# Penicillinase repressor minibinder: the swaps, round by round

The residue to look at first on this target is a tryptophan on the helical surface of the penicillinase repressor, a bacterial protein that holds penicillinase genes in check. It is broad, flat and greasy, yet it has lysines for neighbors, so a binder has to satisfy both kinds of chemistry at once. The rest of the site is similarly mixed, with leucines, isoleucines and a phenylalanine interspersed with acids and more lysines.

Target, penicillinase repressor: MSISKIPQSELNVVKVIWKNNKPISSKEVISESQEKFGWKRTTTLTLLSKLVQKEFLSAKKIKLYTYYTALISKKTYLEFETKYFFTNIHENSLKSLITALHENNEITNEDLEELEQWIRNKEE

Starting binder, a three-helix minibinder of 73 residues: GLSAAEIVRRLLRDLIRIVRRAGGGEPDREALESLADQLDDVIETADFDDEDDGALRVASMILFIVKKILESQ

Predicted structure:
Amino acid sequence: MSISKIPQSELNVVKVIWKNNKPISSKEVISESQEKFGWKRTTTLTLLSKLVQKEFLSAKKIKLYTYYTALISKKTYLEFETKYFFTNIHENSLKSLITALHENNEITNEDLEELEQWIRNKEE
Amino acid sequence: GLSAAEIVRRLLRDLIRIVRRAGGGEPDREALESLADQLDDVIETADFDDEDDGALRVASMILFIVKKILESQ
């Protein structure tokens, strides 16, 4: 339905699920989250519950275990995040894009201005 | 092999080259579509983890720009 910006802790859990390309049990999510982030079981379970409530994940109990599937793909979330950043953080400013590109020292300021000018003209 | 960050940096340079070649005209549509496909491939195949999350966000930003250019044609 609609996608919301989620806290980093919730995004970290979704990243664990995206890495598996298939439904993943709560046990597996807990194990990986403890190893990567040092989180307790209850913290991870709370975050999974919030993500289900926000419709980022679906949960299905199969026999003895609960399995989670991502409802929002990695690509879809990245597209949302880019639009969110562009629209809501910088009020349709290209500064965030220019800052990220320039900070990596990949292109000159002139190159960035050329791209920015093209985008600005297109917004007519 | 190249890291996700190295691949994304190359793709950004490709975008600049494509736009510059157009010299103020319309950039090569087929080159842009190929670039978009390569950006999609990076986003789909690289892990979204601490090592590569910056590269993936940059790839998404470049793809956003490429799509804006393609929509204008």
């Amino acid at each position: 339905m609609s996608i919301s910006k989620i806290p980093q802790s919730e995004l970290n859990v979704v990243k664990v699920i995206w890495k598996n390309n298939k439904p993943i049990s709560s046990k597996e999510v807990i194990s990986e989250s403890q190893e990567k982030f040092g989180w307790k079981r209850t913290t991870t379970l709370t975050l999974l519950s919030k993500l289900v409530q926000k419709e980022f994940l679906s949960a299905k109990k199969i026999k003895l275990y609960t399995y989670y599937t991502a409802l929002i793909s990695k690509k879809t979330y990245l597209e949302f995040e880019t639009k969110y950043f562009f629209t809501n953080i910088h009020e349709n400013s290209l500064k965030s894009l220019i800052t990220a590109l320039h900070e990596n020292n990949e292109i000159t300021n002139e190159d960035l201005e050329e791209l920015e000018q093209w985008i600005r003209n297109k917004e007519e | 092999g190249l890291s996700a960050a190295e691949i994304v940096r190359r793709l950004l340079r490709d975008l600049i080259r494509i736009v510059r070649r157009a010299g103020g005209g319309e950039p090569d549509r087929e080159a842009l579509e190929s670039l978009a496909d390569q950006l999609d491939d990076v986003i789909e195949t690289a892990d979204f983890d601490d090592e590569d999350d910056g590269a993936l966000r940059v790839a998404s930003m470049i793809l956003f720009i490429v799509k804006k250019i393609l929509e204008s044609q």

That tryptophan is the target's Trp18, with Lys15, Lys19 and Lys74 nearby. In the starting model, the binder's Phe48 lay against it from the loop between helices 2 and 3. Helix 1 of the binder faced the target's Glu106 to Leu115 stretch, and helix 3 ran along Leu78, Phe86 and Leu97.

The structures are computed, and so are the outcomes: each one comes from a structure prediction model's own scoring of the interface, with no experiment behind it. Each round was compared with the parent sequence, meaning the best design up to that point.

## Round 1: p.Leu12Phe + p.Ile16Val + p.Phe48Trp + p.Gly54Arg

These swaps fell on helix 1 (12 and 16), the loop before helix 3 (48) and the start of helix 3 (54). The modelled interface improved, and all four were carried forward. Phe48 had packed on the target's Lys15, Trp18, Lys74 and Leu78; Trp48 kept those and added Leu11 and Tyr77. Gly54 had made no steady contact, whereas Arg54 packed on Asn104 and formed a salt bridge with Glu106. Phe12 exchanged Glu106 for Leu115 while keeping Ile107, and Val16 stayed against Asp111 and Leu115 and picked up Glu114. A larger aromatic surface at 48 and a positive charge facing an acid at 54 probably helped, though the four were never separated.

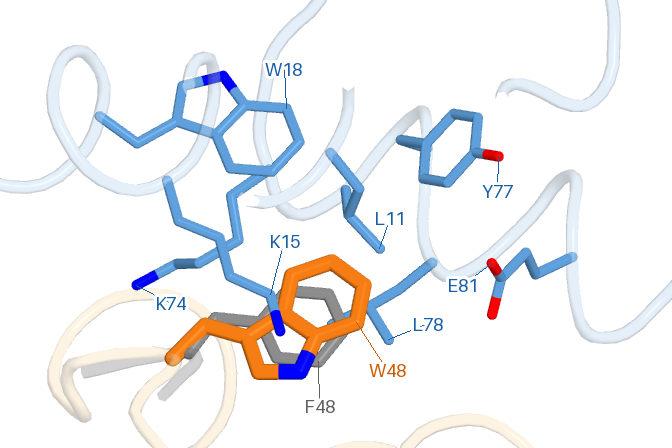
The p.Phe48Trp swap, with the old side chain in gray, the new one in orange and the target's residues, including Lys15, Trp18, Lys74 and Tyr77, in blue. These views use one predicted model apiece and draw its polar contacts as dashes; the discussion ignores those that don't recur across predictions.

## Round 2: p.Asp40Glu + p.Leu56Phe

One swap sat on helix 2 and the other on helix 3. Together they were predicted to impair binding badly, so the parent sequence stood. Asp40 had formed a salt bridge with the target's Lys75. Glu40 only packed on that lysine, and its charge came close to the target's Glu79, an acid near an acid. Phe56 gained contact with Lys74 and Leu78, where Leu56 had scarcely met Leu78. Elsewhere, Glu44 lost its backbone hydrogen bond to Lys74, Ile43 its packing on Lys75, and Trp48 its contact with Tyr77. The extra length at 40 may have misplaced the charge, but Phe56 could share the blame.

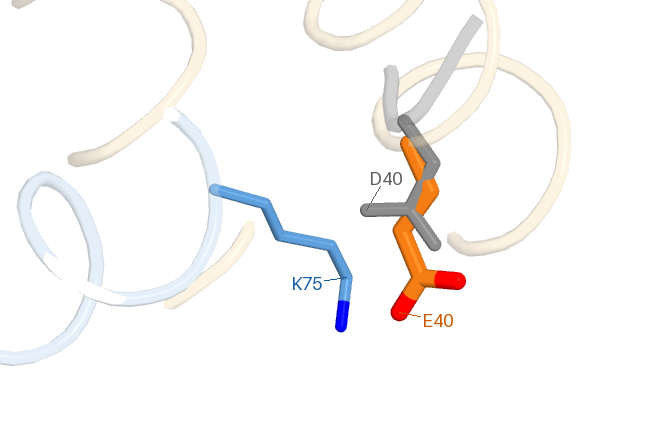
The p.Asp40Glu swap beside the target's Lys75.

## Round 3: p.Asp40Ser + p.Met61Gln

Position 40 on helix 2 was edited again, along with position 61 in the middle of helix 3. This pair improved the modelled interface and joined the parent sequence. Ser40 replaced the salt bridge to the target's Lys75 with a hydrogen bond, and also packed on it. Gln61 rested on the same two target leucines as Met61 had, Leu97 and Leu101. Nothing in these contacts clearly explains the gain. They show only that a small polar residue at 40 and a polar one at 61 were tolerated together.

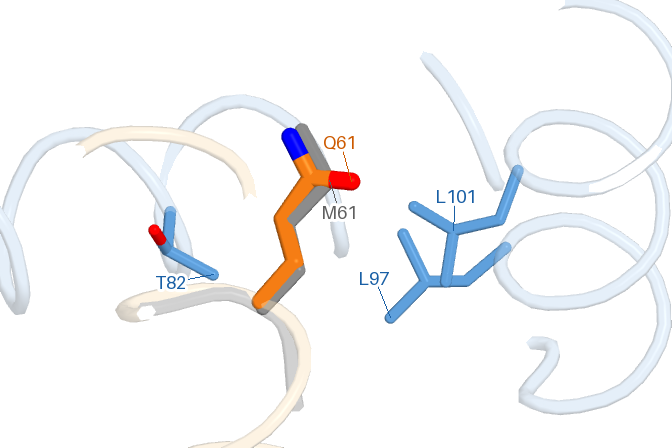
The p.Met61Gln swap near the target's Thr82, Leu97 and Leu101.

## Round 4: p.Trp48Asp + p.Arg54Tyr

Here the loop residue 48 and the helix 3 residue 54 changed together. The modelled interface deteriorated sharply, and neither swap was kept. Trp48 had covered six target residues, from Leu11 to Leu78; Asp48 held none of them steadily. Arg54 had used its side chain to hydrogen-bond to the backbone of the target's Asn104, while Tyr54 only grazed that residue. The backbone hydrogen bond from Glu44 to Lys74 went too. A small charged side chain probably cannot replace a broad aromatic one against Trp18, although the change at 54 may have added to the damage.

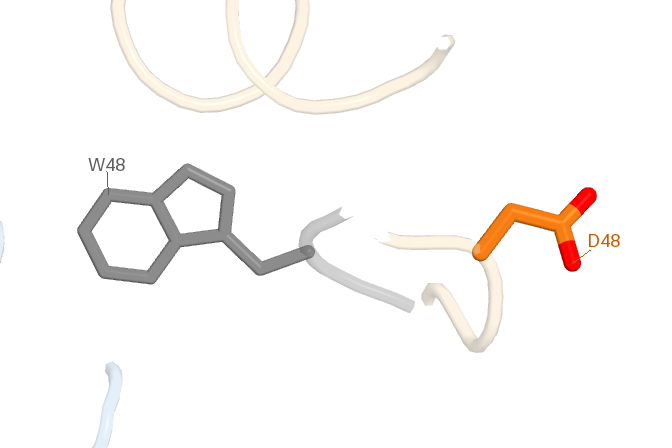
The p.Trp48Asp swap, with the old binder laid onto the new pose and no target residue close enough to be drawn.

## Round 5: p.Ile43His + p.Glu44Asp + p.Val58Gly + p.Ile65Met

Two swaps were on helix 2 and two on helix 3. Binding was predicted to be much impaired, and the parent sequence was unchanged. His43 kept its backbone hydrogen bond to the target's Lys74 but packed on Leu78 instead of Lys75. Asp44 lost everything Glu44 had held: a backbone hydrogen bond to Lys74 and packing on Lys75. Gly58, with no side chain, scarcely met Leu101, where Val58 had packed. Met65 gave up Leu97 for Leu101 and kept Ile98. Lost contact at 44 and 58 is the likeliest reason, with no way to divide it between them.

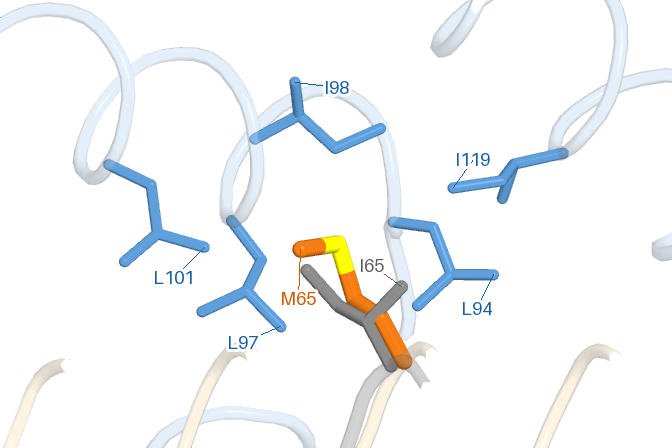
The p.Ile65Met swap among the target's Leu94, Leu97, Ile98, Leu101 and Ile119.

## Round 6: p.Glu44Met + p.Lys67Arg

Helix 2 and helix 3 each took one swap. The result was a large predicted loss, and both were dropped. Yet the listed contacts hardly moved. Met44 still made the backbone hydrogen bond to the target's Lys74 and packed on Lys75, and Arg67 kept the salt bridge to Glu79 while remaining near the like-charged Lys75. The one visible loss was Ser40's hydrogen bond to Lys75. Removing a negative charge beside two lysines may have mattered, but the contacts do not account for so large a drop.

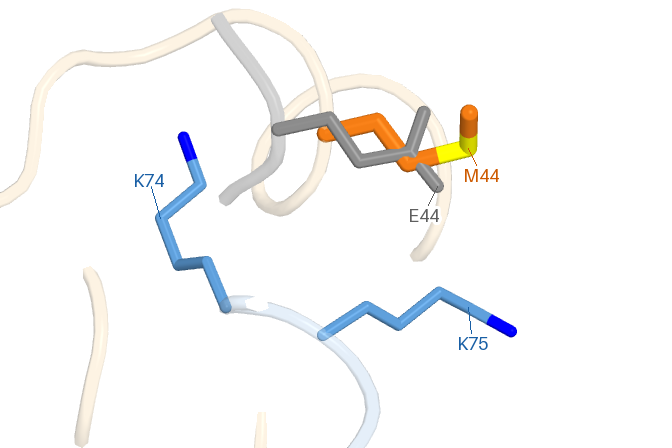
The p.Glu44Met swap beside the target's Lys74 and Lys75.

## Round 7: p.Phe64Val + p.Ser72Glu

Both swaps were on helix 3, one in its middle and one near the binder's end. The modelled interface became far worse, and the parent sequence held. Phe64 had packed on the target's Thr82, Phe86, Leu94 and Leu97; Val64 reached only the first two. Glu72 did gain a salt bridge with Lys122, where Ser72 had made only passing contact. Ile65 also lost its packing on Leu97 and Ile98. The smaller valine probably left greasy surface uncovered, and the new salt bridge did not make up for it.

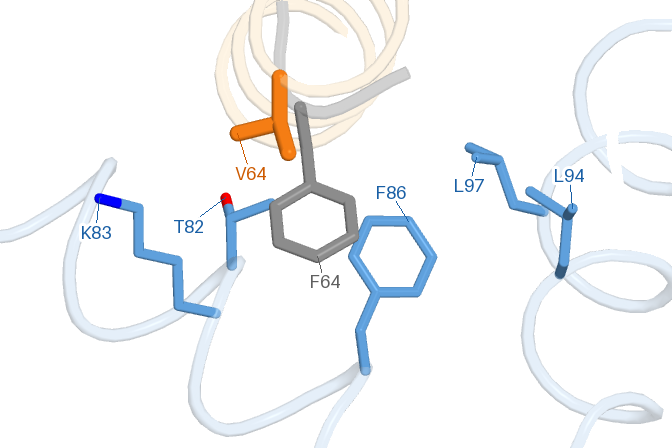
The p.Phe64Val swap near the target's Thr82, Lys83, Phe86, Leu94 and Leu97.

## Round 8: p.Ile43Phe + p.Ser60Ala + p.Gln61Phe + p.Leu63Lys

One helix 2 position and three neighboring helix 3 positions changed. Predicted binding collapsed, and none of the four was kept. The model did not settle on a reliable placement for this variant, so its new contacts cannot be read. In the parent sequence, Ser60 had hydrogen-bonded through its side chain to the backbone of the target's Leu78 and to Thr82, Gln61 had packed on Leu97 and Leu101, and Ile43 had held Lys74 and Lys75. Leu63 had made only light contact. Which swap upset the arrangement is unknown.

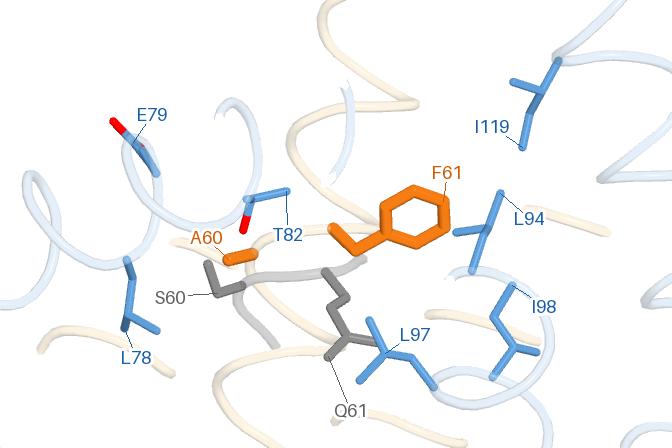
The p.Gln61Phe and p.Ser60Ala swaps near the target's Leu78, Thr82, Leu97 and Ile98.

## Round 9: p.Gly24Arg + p.Ser60Thr + p.Ile65Gln + p.Ile69Val

This set combined a loop position far from any steady contact with three on helix 3. It was predicted to impair binding severely, and the parent sequence stayed. Again no dependable placement emerged. Before the change, Ile65 had packed on the target's Leu97 and Ile98, and Ile69 on Trp118. Putting a polar glutamine where a greasy side chain met greasy neighbors is a plausible cause, but the other three swaps cannot be cleared.

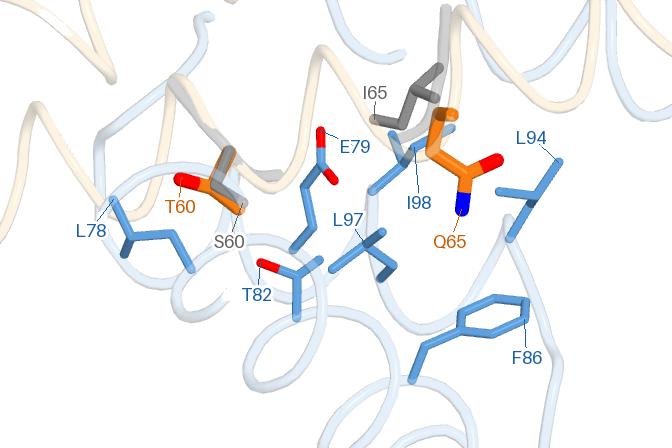
The p.Ile65Gln and p.Ser60Thr swaps, with the variant laid onto the earlier design's pose, near the target's Leu78, Thr82, Leu97 and Ile98.

## Round 10: p.Arg13Val + p.Val19Ala + p.Ile43Val + p.Thr45His

Helix 1 and helix 2 took two swaps each. The modelled interface deteriorated plainly, though less than in the previous round, and nothing was carried forward. Ala19 kept the target's Trp118 but lost Leu115, as might be expected of a smaller side chain. Val43 retained its hold on Lys74 and Lys75 and added Leu78. Position 13 touched nothing steadily before or after, and His45 met Lys74 as lightly as Thr45 had. Arg20 also lost a salt bridge with Glu114.

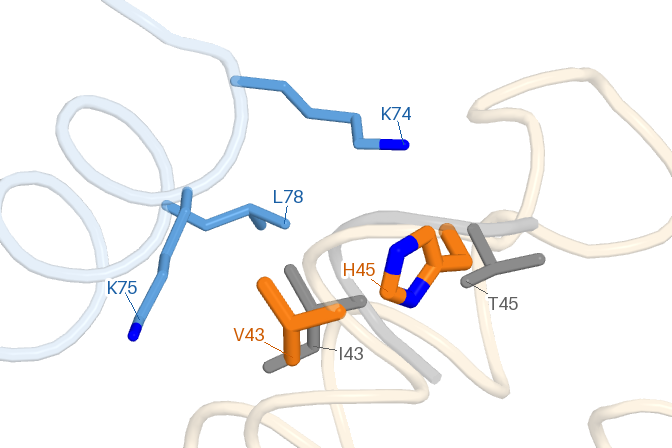
The p.Ile43Val and p.Thr45His swaps near the target's Lys74, Lys75 and Leu78.

## Round 11: p.Ile43Leu + p.Glu44Ala + p.Trp48Asp + p.Lys68Ala

Two helix 2 positions, the loop residue 48 and helix 3 position 68 were edited. Binding was predicted to suffer heavily, and the parent sequence remained. Asp48 only brushed the target's Lys15, Trp18, Lys19 and Lys74. Ala44 lost all steady contact, and Leu43 gave up its backbone hydrogen bond to Lys74 while still packing on Lys75. Ala68 stayed against Leu94, as Lys68 had. The loss of aromatic cover over Trp18 again looks like a likely contributor, alongside the loss at 44.

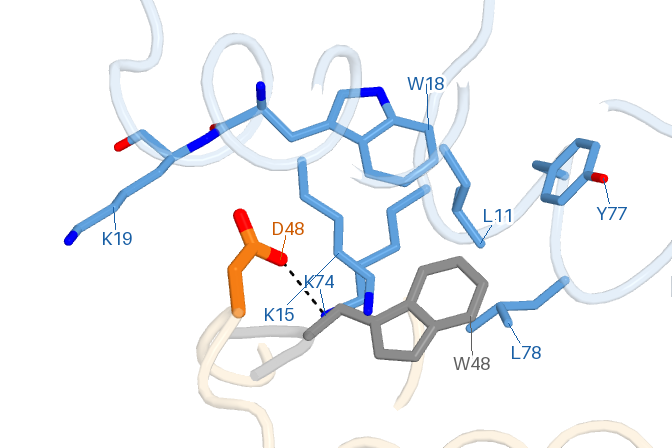
The p.Trp48Asp swap near the target's Leu11, Lys15, Trp18, Lys74 and Tyr77.

## Round 12: p.Ile43Leu + p.Ala46Val + p.Val58Leu + p.Ser60Ala

The swaps covered helix 2 (43), the following loop (46) and helix 3 (58 and 60). The modelled interface improved, and all four entered the parent sequence. The contacts make that surprising. Leu43 lost its backbone hydrogen bond to the target's Lys74, and Ala60 lost the side-chain hydrogen bonds to Leu78 and Thr82, though it still packed on Leu78. Ser40, Glu44 and Asp53 each lost a polar contact with a lysine. In return, Leu58 moved from Leu101 to Glu106, and Leu56 now packed on Leu78. Val46 kept its backbone hydrogen bond to Lys74. The contacts do not explain the gain.

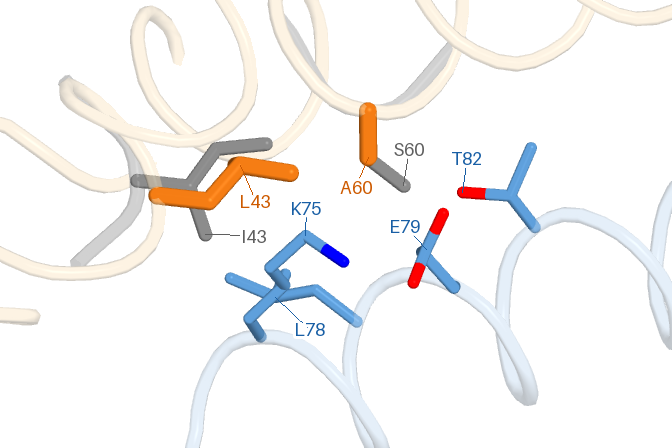
The p.Ile43Leu and p.Ser60Ala swaps near the target's Lys75, Leu78, Glu79 and Thr82.

## Round 13: p.Arg20Lys + p.Val46Arg + p.Asp53Glu + p.Phe64Met

Helix 1, the loop and two helix 3 positions were changed. The predicted effect was a large loss, and the parent sequence held. Lys20 and Arg46 kept the contacts of the residues they replaced, and Glu53 even gained a salt bridge with the target's Lys15. Met64 picked up Leu97 but lost Phe86. Arg54 also lost its hydrogen bond to the backbone of Asn104. As with valine earlier, methionine probably could not supply the broad aromatic face of Phe64.

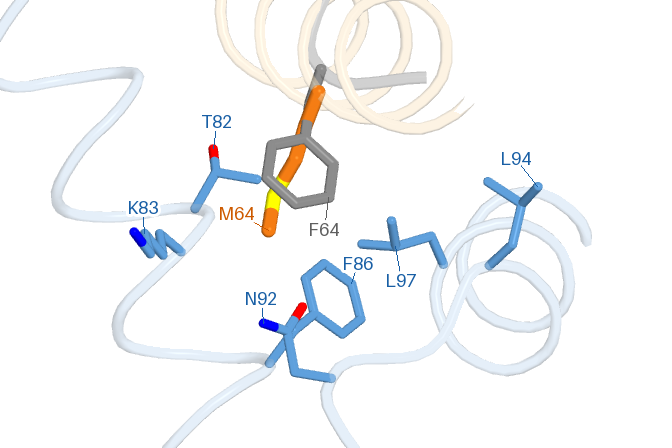
The p.Phe64Met swap near the target's Thr82, Lys83, Phe86, Leu94 and Leu97.

## Round 14: p.Phe12Val + p.Arg20Tyr + p.Glu44Lys + p.Leu58Arg

Two swaps were on helix 1, one on helix 2 and one on helix 3. Together they were predicted to impair binding, plainly but not drastically, and none was kept. Val12 held the target's Ile107 but lost Asp111 and Leu115. Tyr20 still packed on Glu114, and Lys44 on Lys75, now with like charges together. Arg58 gained a salt bridge with Glu106, but Arg54 lost its own to the same acid. The new charge may simply have replaced the old one there.

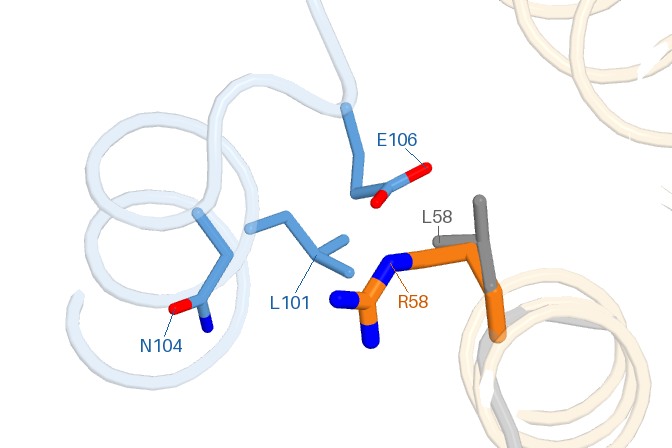
The p.Leu58Arg swap near the target's Leu101, Asn104 and Glu106.

## Round 15: p.Glu44Pro + p.Gln61Ile

One swap was on helix 2 and one on helix 3. Predicted binding fell steeply, and the parent sequence was retained. The model found no trustworthy placement, so only the earlier contacts can be described: Glu44 had packed on the target's Lys75 and Gln61 on Leu97. Proline is a poor fit within most helices and may have disturbed helix 2, but the isoleucine was not tested apart from it.

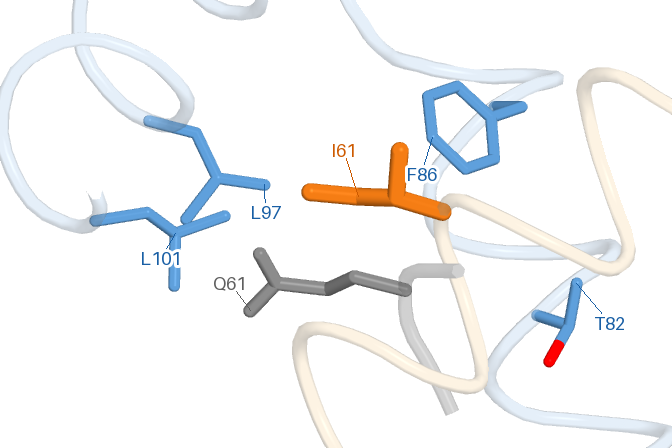
The p.Gln61Ile swap near the target's Thr82, Phe86, Leu97 and Leu101.

## Round 16: p.Phe12Asn + p.Pro27Tyr + p.Thr45Asp + p.Trp48Asp

The edits spanned helix 1, the loop after it, helix 2 and the loop residue 48. The modelled interface deteriorated greatly, and nothing was carried forward. Asn12 made a side-chain hydrogen bond to the backbone of the target's Glu106 but lost Ile107, Asp111 and Leu115. Asp48 only skimmed Lys19. On the gain side, Tyr27 packed on Trp118, Asp45 made a backbone hydrogen bond to Lys74, and Asp53 formed a salt bridge with Lys15. Two aromatic residues had become small polar ones, and that loss of surface probably outweighed the additions.

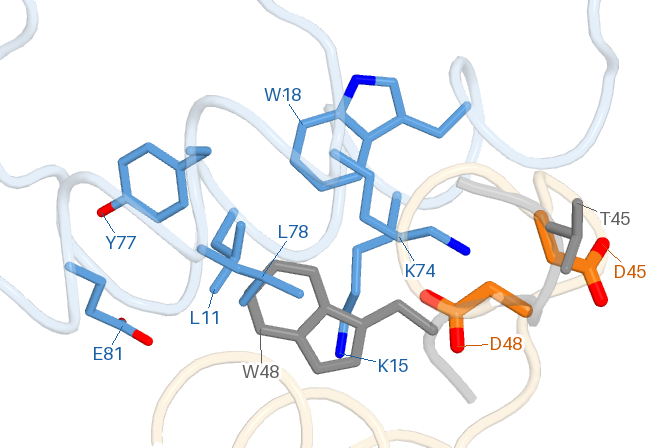
The p.Trp48Asp and p.Thr45Asp swaps near the target's Lys15, Trp18, Lys74 and Tyr77.

## Round 17: p.Trp48Phe + p.Leu63Arg

The loop residue 48 and helix 3 position 63 changed. This was predicted to impair binding, a plain loss rather than a collapse, and the parent sequence stood. Phe48 kept the target's Lys15, Trp18, Lys74 and Leu78 but lost Leu11 and Tyr77. Arg63 formed a salt bridge with Glu79 but sat near the like-charged Lys75, while Lys67 lost its own salt bridge to Glu79. Phenylalanine's smaller surface fits the loss, though Arg63 may have contributed.

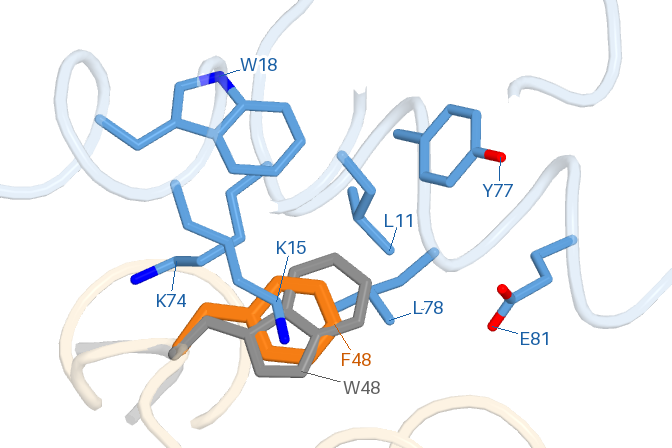
The p.Trp48Phe swap near the target's Leu11, Lys15, Trp18, Lys74 and Tyr77.

## The best design

The parent sequence formed in round 12 was never displaced. It was predicted to be far better than the starting binder, with a confidently modelled interface, and it carries the ten swaps from rounds 1, 3 and 12.

Best design: GLSAAEIVRRLFRDLVRIVRRAGGGEPDREALESLADQLSDVLETVDWDDEDDRALRLAAQILFIVKKILESQ

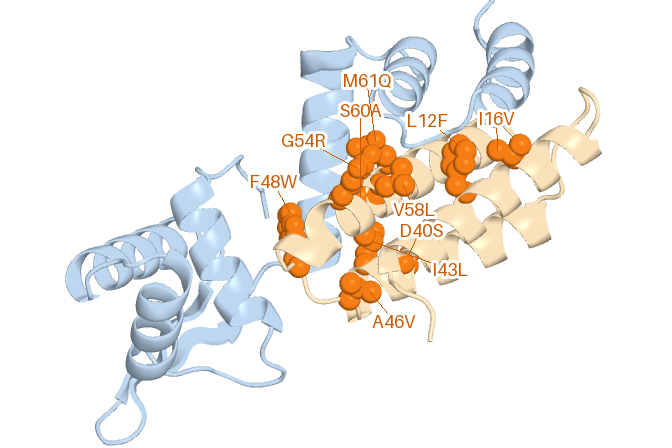
The whole final complex, with the target in pale blue, the binder in pale orange and the side chains that differ from the start as orange spheres.

## What this target wants from a binder

The predictions most consistently favor a large aromatic residue at binder position 48, over the target's Trp18 and its lysines. Tryptophan did best, phenylalanine came with a plain loss, and aspartate was in a heavily losing set all three times. Each result included other swaps, but they all point the same way.

Helix 3 carries the greasy center. Phe64 looks worth keeping against Thr82, Lys83 and Phe86, since valine and methionine both came with large losses. Ile65 suits Leu97 and Ile98 better than methionine or glutamine did, again with other swaps present. On helix 1, Phe12 is favored against Ile107 and Leu115, and valine and asparagine there both lost contact.

Charge works best where it has an opposite partner to itself. Arg54 with Glu106, Arg57 with Glu81 and Lys67 with Glu79 are the pairs to preserve, and a second arginine nearby seemed to compete with the first. Near Lys74 and Lys75, Glu44 is best left alone: all six replacements were in losing sets. At 40, serine did better than the longer glutamate.

Some positions give less certain advice. Leucine at 43 and alanine at 60 appeared in both winning and losing sets, so their value seems to depend on their companions. Glutamine at 61 is preferred so far over phenylalanine or isoleucine, without a clear reason. Above all, the predictions warn against trading broad greasy contact for a single new polar one.